Editing a minibinder against a CYTH domain-containing protein

The target is a CYTH domain-containing protein: MPSNVEIKARVSDPVLLAQRVAELSQSEGTIIRQRDTFFNCSQGRLKLRDFMNGSGQLIFYKRPDSDGPKLSQYSISPTSDPPSLQVVLADALGVKGQVQKVRQLFLIGQTRVHLDTVEGLGHYMELEVVMRPEQSVEEGQQIAVNLMQQLGVSEENLVTGAYMDLILKGPAPAVPL

The starting binder is: QLSIDELVDELADIYYDYMETKDSKALYSRIKQLTKDNGRSELYADTMLALLQFIGQPGMEDYMEAEFRDVLNR

Structure prediction before any mutation:
Amino acid sequence: MPSNVEIKARVSDPVLLAQRVAELSQSEGTIIRQRDTFFNCSQGRLKLRDFMNGSGQLIFYKRPDSDGPKLSQYSISPTSDPPSLQVVLADALGVKGQVQKVRQLFLIGQTRVHLDTVEGLGHYMELEVVMRPEQSVEEGQQIAVNLMQQLGVSEENLVTGAYMDLILKGPAPAVPL
Amino acid sequence: QLSIDELVDELADIYYDYMETKDSKALYSRIKQLTKDNGRSELYADTMLALLQFIGQPGMEDYMEAEFRDVLNR
């Protein structure tokens, strides 16, 4: 079954990137606000995603092992009152951390482009190449690489891991990796 | 030709069938045929596939439906 080819990168010049994405997509994009609150949970990761519009989701998932199960092992319960649910869960479990971001969504052909401003981390982008059933992974990777080049996204800026993982490391130490 | 609302309904039905079957070939083939039957080029089929899968992601539906309708109005 075809899947998405996905990348995430740090963005040093978000204004330039937004201009390039808007030109390629012929679009201003769509703004989405998300505030994810992570609670202490012994069984896995529990988060409340608040869309800042009166709706949200309570999401539970387990971390995948290295070559283990895919992240599709999650449980989701929608809520129409995220602020009240956040208070209940914070009181009951305690808050591990919070990720708040503003995401601008664009479409370029078969690729979703996300421009993210993540509070406390800075600017990031994601590409999600939605593959046609006849396309190989290698074709999807080439589409992603071509878009990275057109957008001026360097491979050295690629990152792995979720934003919560990056935030929990705290302010980056001044040690080059 | 279908109205924008009717196209959205048809695309949603195609998406729900995909969620049950996980048959990506049927999903894409039905999107291609639907856009072609309504006077859209095959380029729009790729865009609809990318948008439709995102619309079906939990918690993103309201935001992406607005973008979906904007693309359909082009």
């Amino acid at each position: 079954m075809p899947s998405n080819v996905e990348i995430k990168a740090r963005v040093s010049d978000p204004v330039l990137l937004a201009q390039r994405v808007a030109e390629l997509s012929q679009s201003e994009g769509t703004i989405i606000r998300q505030r994810d609150t992570f609670f202490n949970c012994s069984q896995g990761r529990l988060k409340l995603r608040d869309f800042m519009n009166g709706s949200g989701q309570l999401i539970f998932y387990k971390r995948p092992d290295s070559d283990g199960p895919k992240l599709s092992q999650y449980s989701i319960s929608p809520t129409s009152d995220p602020p009240s649910l956040q208070v209940v869960l914070a009181d009951a479990l305690g808050v591990k951390g919070q990720v708040q971001k503003v995401r601008q969504l664009f479409l370029i052909g078969q690729t979703r482009v996300h421009l993210d401003t993540v509070e406390g981390l800075g600017h990031y982008m994601e590409l999600e190449v939605v593959m046609r059933p006849e396309q190989s992974v290698e074709e999807g990777q080439q589409i992603a690489v071509n878009l990275m080049q057109q957008l001026g996204v360097s491979e050295e800026n690629l990152v792995t891991g979720a934003y919560m993982d990056l935030i929990l490391k705290g302010p980056a130490p001044a040690v080059p990796l | 030709q279908l109205s924008i609302d009717e196209l959205v309904d048809e695309l949603a039905d195609i998406y729900y069938d995909y969620m049950e079957t996980k048959d990506s070939k049927a999903l894409y083939s039905r999107i291609k045929q639907l856009t072609k039957d309504n006077g859209r080029s095959e380029l729009y089929a790729d865009t609809m596939l990318a948008l439709l899968q995102f619309i079906g992601q939990p918690g993103m539906e309201d935001y992406m439906e607005a973008e979906f309708r904007d693309v359909l109005n082009r």

All structures and outcomes here are computed predictions about the interface, not measurements.

What does S24Y/F54E do? Binder S24, on helix 2, touches target P2, while F54, on helix 3, rests against target L105 and R112.

Prediction: Binding improves in the model, making this the incumbent. Y24 reaches target M1, P2 and P133 and hydrogen-bonds to the M131 backbone. E54 forms a salt bridge with target R112, though near the like-charged E128. A ring plausibly covers the prolines better than serine, but either edit could explain the gain.

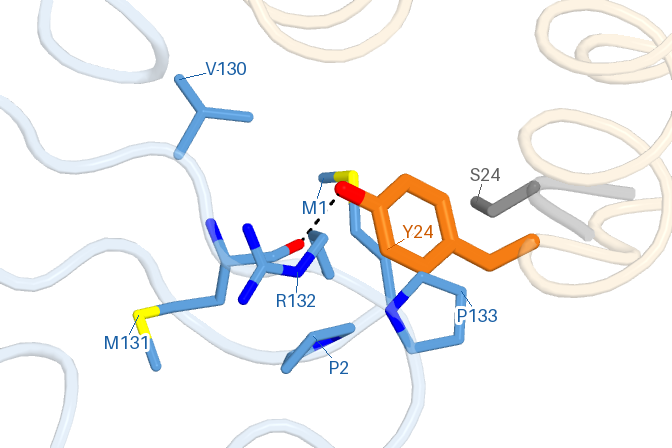
S24Y by target P2, M131 and P133, with the old side chain gray, the new orange and target residues blue. In every panel, a dashed line is a polar contact in that particular model; the text follows the consensus of the predictions, so the two can differ.

What about E42Q/E54Q? Binder E42 has no steady contact, and E54 pairs with target R112.

Prediction: The variant is far less likely to bind, by the model, and has no reliable pose. Both edits remove a negative charge, but the cause is unclear.

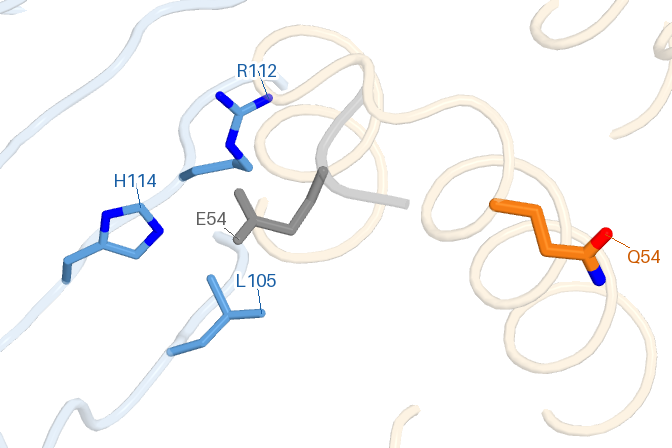
E54Q overlaid on the earlier pose, by target L105, R112 and H114.

And E54Q/M60W? This again neutralizes the partner of target R112, and enlarges binder M60, which lies on helix 4 against target F51.

Prediction: Binding is expected to weaken. The model cannot place the binder confidently, so crowding by tryptophan is only a guess.

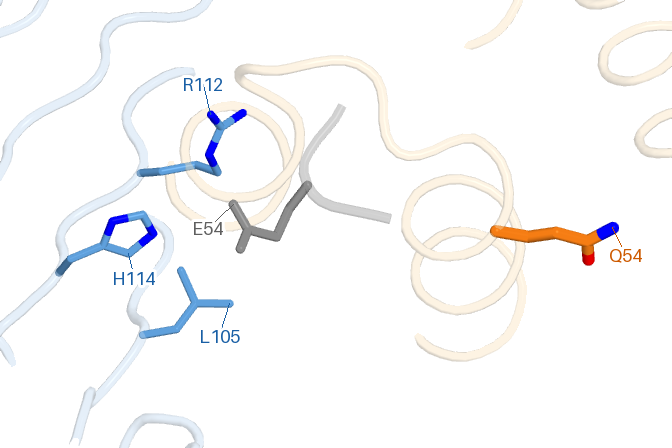
E54Q laid onto the earlier pose, near target L105 and R112.

How does Y24D/Y63A fare? Binder Y24 covers target P2 and P133, and Y63 touches target I32.

Prediction: Much weaker binding is expected, with no dependable pose. Removing two rings probably sacrifices nonpolar contact.

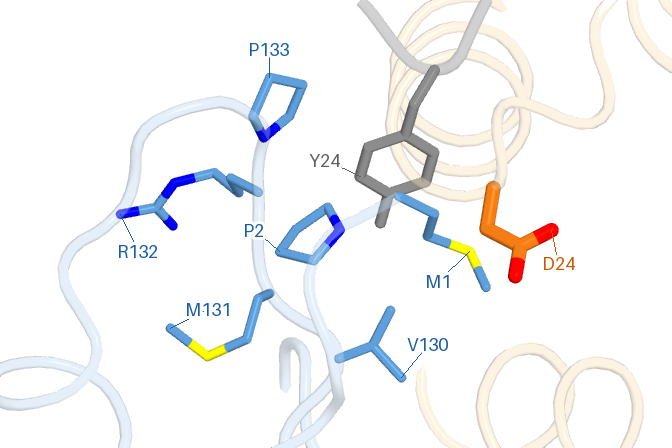
Y24D overlaid on the earlier pose, among target P2, M131 and P133.

What comes of E54Q/P58S? Binder E54 bridges to target R112, while P58 touches target Y74 and bonds through its backbone to target R49.

Prediction: This design is predicted to bind much more tightly and becomes the incumbent. The pose shifts. Q54 still lies against target L105 and R112, and S58 only grazes the target. Binder Q57 gains a hydrogen bond to target R112, and binder M60 settles on target T30 and L105. The salt bridge is evidently dispensable here. Since E54Q fared poorly with other partners, replacing the rigid proline may be what permits this fit.

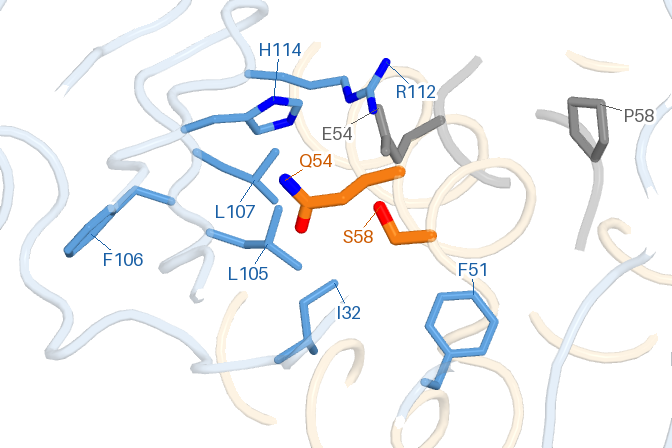
E54Q/P58S near target I32, F51, L105 and R112.

What happens with Q53H/M60L? Binder Q53 hydrogen-bonds to target N4 and R112, and M60 lies on target T30 and L105.

Prediction: The pair is predicted to impair binding greatly. H53 keeps both bonds, but the pose moves and L60 touches target I32 instead. Branched leucine may fit less well than flexible methionine.

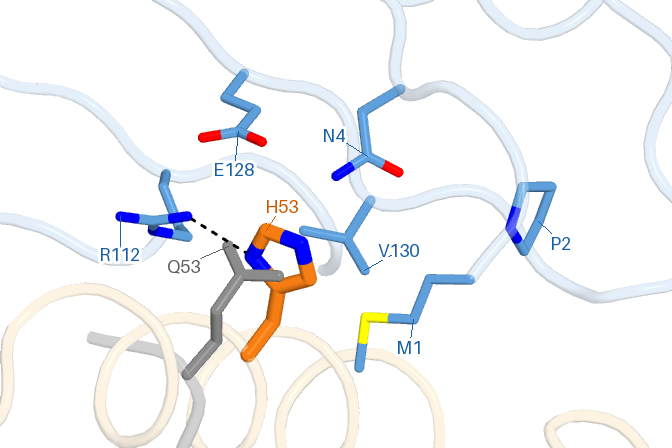
Q53H beside target N4, R112 and V130.

Does Y63K/D70N matter? Binder Y63 now rests on target T30, and D70 just brushes target S27.

Prediction: Modelled binding is about the same, so the incumbent stays. K63 keeps the target T30 contact and bonds to the I31 backbone, while N70 has no steady partner. Position 63 seems not to need a ring.

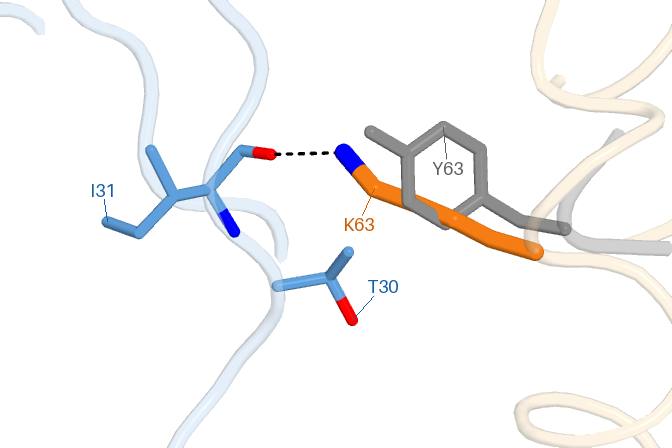
Y63K next to target T30 and I31.

What does L49W/D62E bring? Binder L49 sits against target V130, and D62 has no steady contact.

Prediction: It is predicted to bind far more weakly. E62 also lacks a partner. W49 adds target P2 and bonds to the V130 and M131 backbones, but binder Y24 and Q53 lose their hydrogen bonds. The large ring seems to compete with its neighbors.

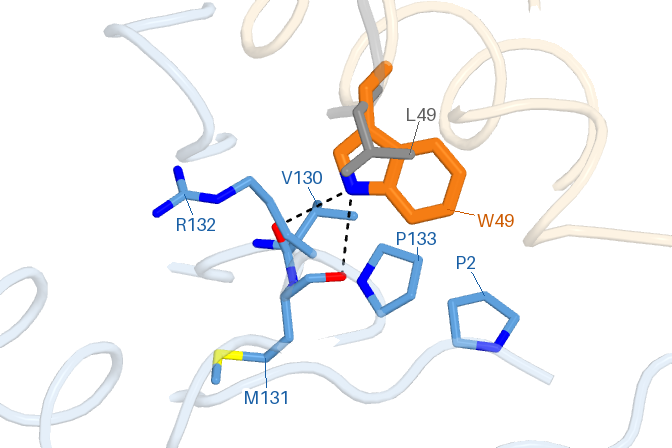
L49W among target P2, V130 and M131.

How about K25E/Q53N? Binder K25 touches target P133 and forms a salt bridge with E134, while Q53 bonds to target N4 and R112.

Prediction: Expected binding drops sharply. N53 keeps those bonds, but E25 loses the bridge. Putting an acid near target E134 is the likelier problem.

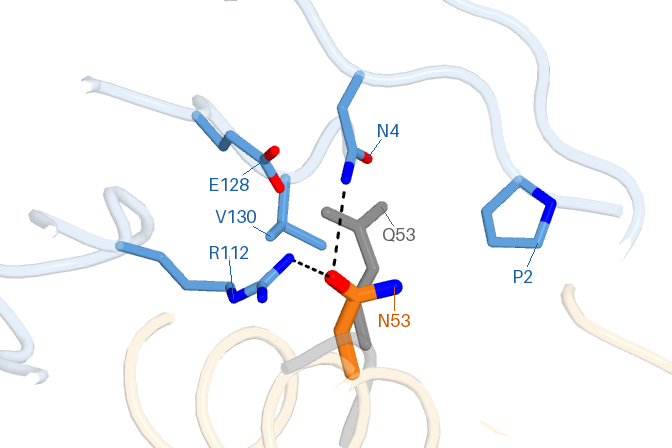
Q53N near target N4, R112 and V130.

What follows from M60S/E67L? Both binder residues meet target T30, E67 through a hydrogen bond, and M60 also covers target L105.

Prediction: Binding is much less likely, by the model. S60 only skims target I32, and L67 touches target T30 without bonding. Lost packing and the lost bond may both count.

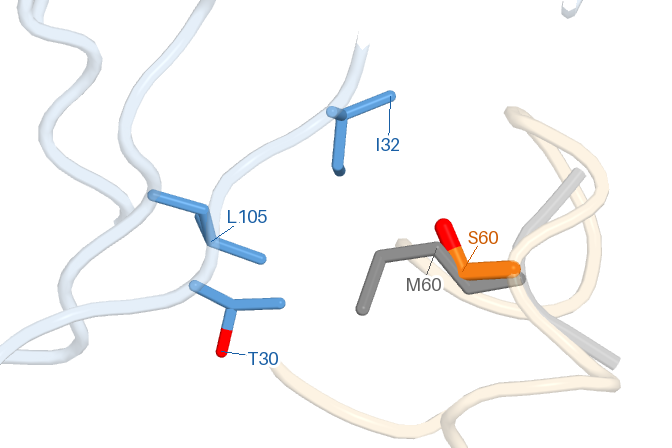
M60S by target T30, I32 and L105.

What is the effect of D46L/R74H? Binder D46 forms a salt bridge with target R132, and the terminal R74 bonds to the backbone of target S25 and L107.

Prediction: The computed binding is far weaker, in a different pose. L46 lies against target L107, Q110, R112 and V130, and H74 against target I32. Two polar anchors are gone, and the new packing apparently cannot replace them.

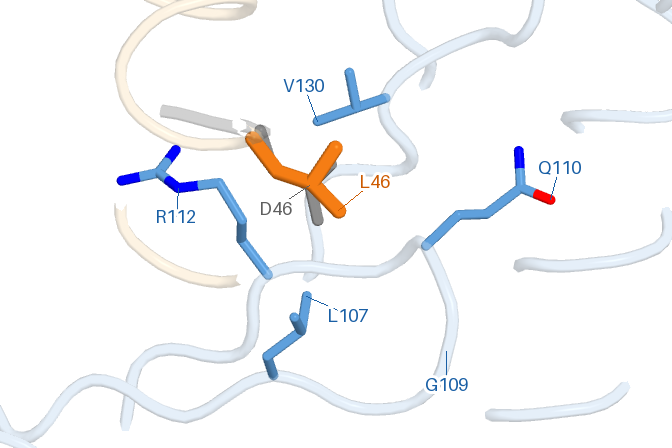
D46L by target L107, Q110 and V130, with the old binder laid onto the new pose.

Where does Y28L/A50N lead? Binder Y28 covers target R132 and P133, and A50 tucks against target Q110 and V130.

Prediction: These edits are predicted to impair binding badly. N50 bonds to target R112 and the G109 and T111 backbones, but L28 scarcely reaches target R132, and binder Y24 and K25 lose contacts. Helix 2 seems to loosen its hold.

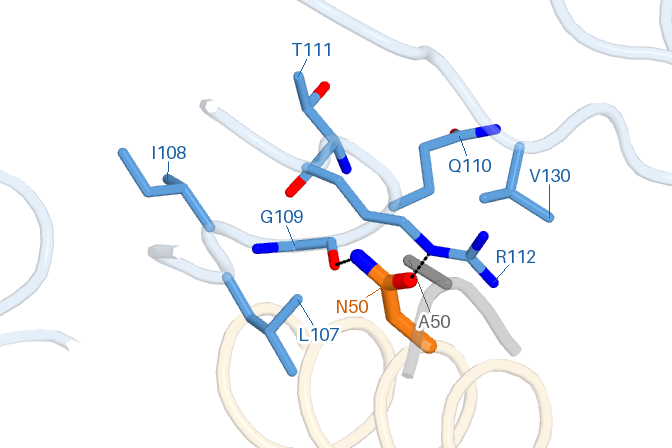
A50N among target G109, Q110, T111 and R112.

And Y28L/M60G? Binder Y28 rests on target R132 and P133, and M60 on target T30 and L105.

Prediction: The model finds binding far less likely and offers no trustworthy pose. Shrinking both residues probably strips packing from two separate patches.

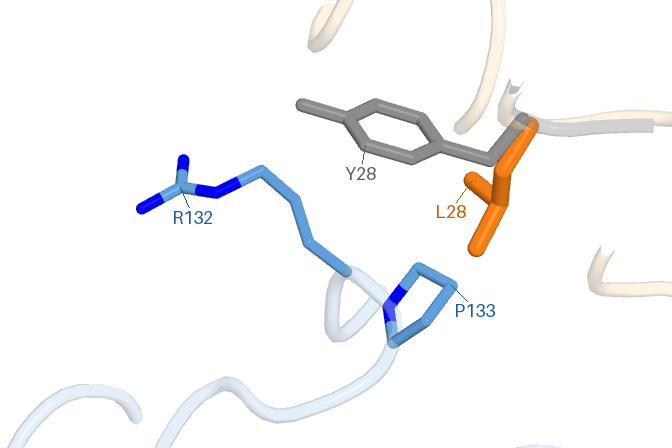
Y28L overlaid on the earlier pose, by target R132 and P133.

What does L49K/Q57M do? Binder L49 touches target V130, and binder Q57 hydrogen-bonds to target R112.

Prediction: Far weaker binding is expected, and the pose is uncertain. Lysine may suit the nonpolar valine poorly, and methionine cannot match glutamine's hydrogen bonding.

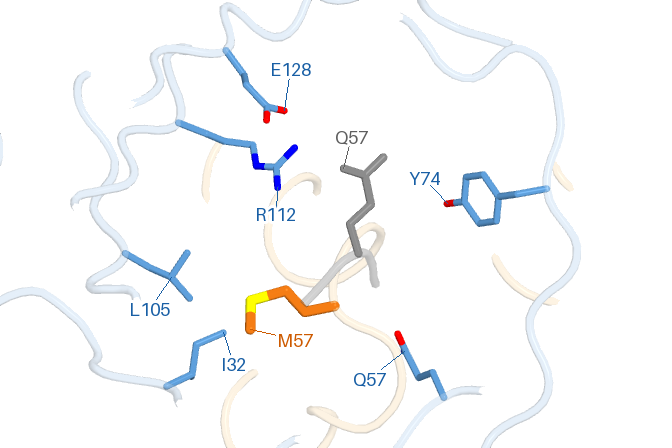
Binder Q57M laid onto the earlier pose, near target Y74, L105 and R112.

How does L51Y/Q53E fare? Binder L51 lies on target L107, and Q53 bonds to target N4 and R112.

Prediction: It should bind much more weakly, by the model. Y51 keeps its contact, but E53 loses both bonds and touches target P2 and V130. The nearby target E128 may disfavor an acid here.

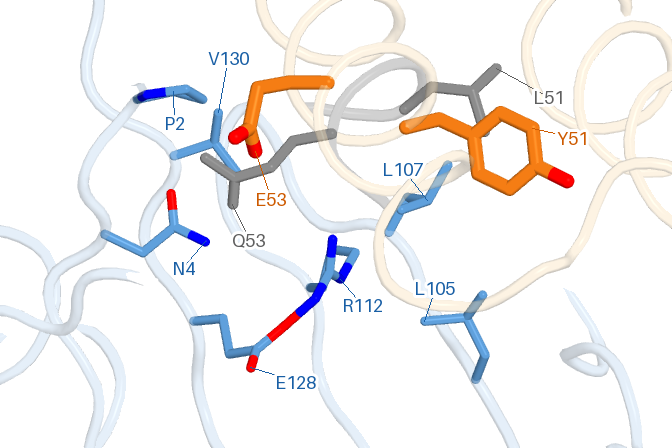
L51Y/Q53E by target N4, L107, R112 and E128.

What about A50M/Q53M? Both binder residues touch target V130, with A50 also against Q110 and Q53 bonded to N4 and R112.

Prediction: Binding becomes far less likely, and the model settles on no clear pose. M50 may be too bulky, and M53 lacks the bonding amide.

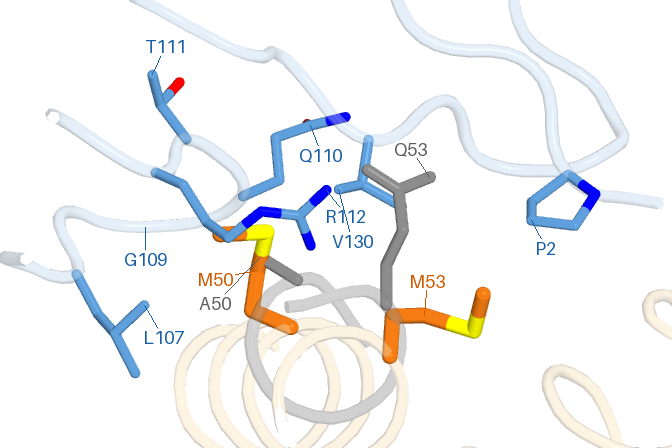
A50M/Q53M overlaid on the earlier pose, around target Q110, R112 and V130.

What comes of Y24M/Q57E? Binder Y24 covers target P2 and P133 and bonds to the M131 backbone, while binder Q57 bonds to target R112.

Prediction: The variant is predicted to bind more weakly. M24 hardly reaches the prolines. E57 gains a bond to target Y74 and a salt bridge with R112, but sits near E128. Lost ring contact or charge repulsion could outweigh those gains.

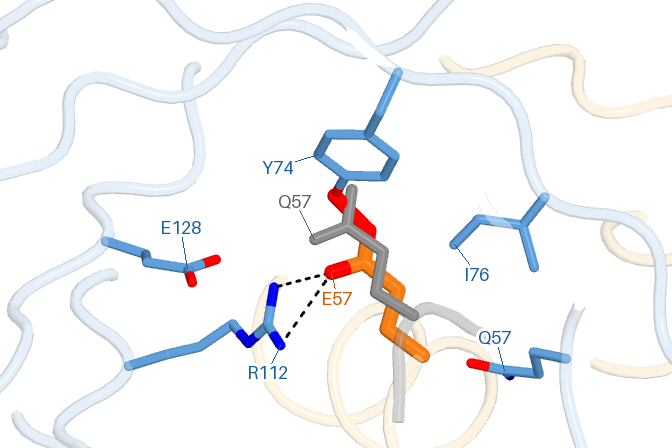
Binder Q57E among target Y74, R112 and E128.

The best design is the incumbent from round five, carrying S24Y/F54Q/P58S. It has a confidently modelled interface and is predicted to bind much more tightly than the start: QLSIDELVDELADIYYDYMETKDYKALYSRIKQLTKDNGRSELYADTMLALLQQIGQSGMEDYMEAEFRDVLNR

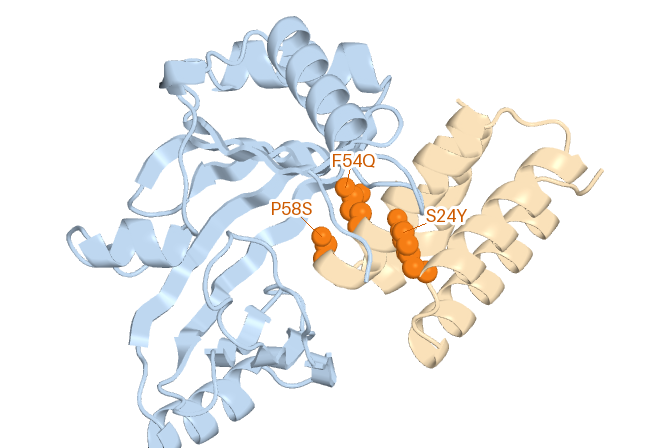
The final complex, with the target pale blue, the binder pale orange and changed side chains as orange spheres.

Since edits came in pairs, what the predictions favor at each position remains an inference. On binder helix 2, they favor tyrosines at 24 and 28 over target P2, R132 and P133, and a positive residue at 25 facing target E134. Helix 3 wants an acid at 46 for target R132, leucines at 49 and 51 for target V130 and L107, and a small residue at 50. Neutral glutamines at binder 53, 54 and 57 suit target R112, with serine at binder 58. Further along, binder M60 supplies flexible nonpolar packing, E67 bonds to target T30, and R74 holds the target backbone, while position 63 appears tolerant.

The predictions argue against extra bulk at binder 49 and 50, shrinking the tyrosines of helix 2 or M60, and acids near target E128 or E134. New contacts seem to offer little when they displace existing ones.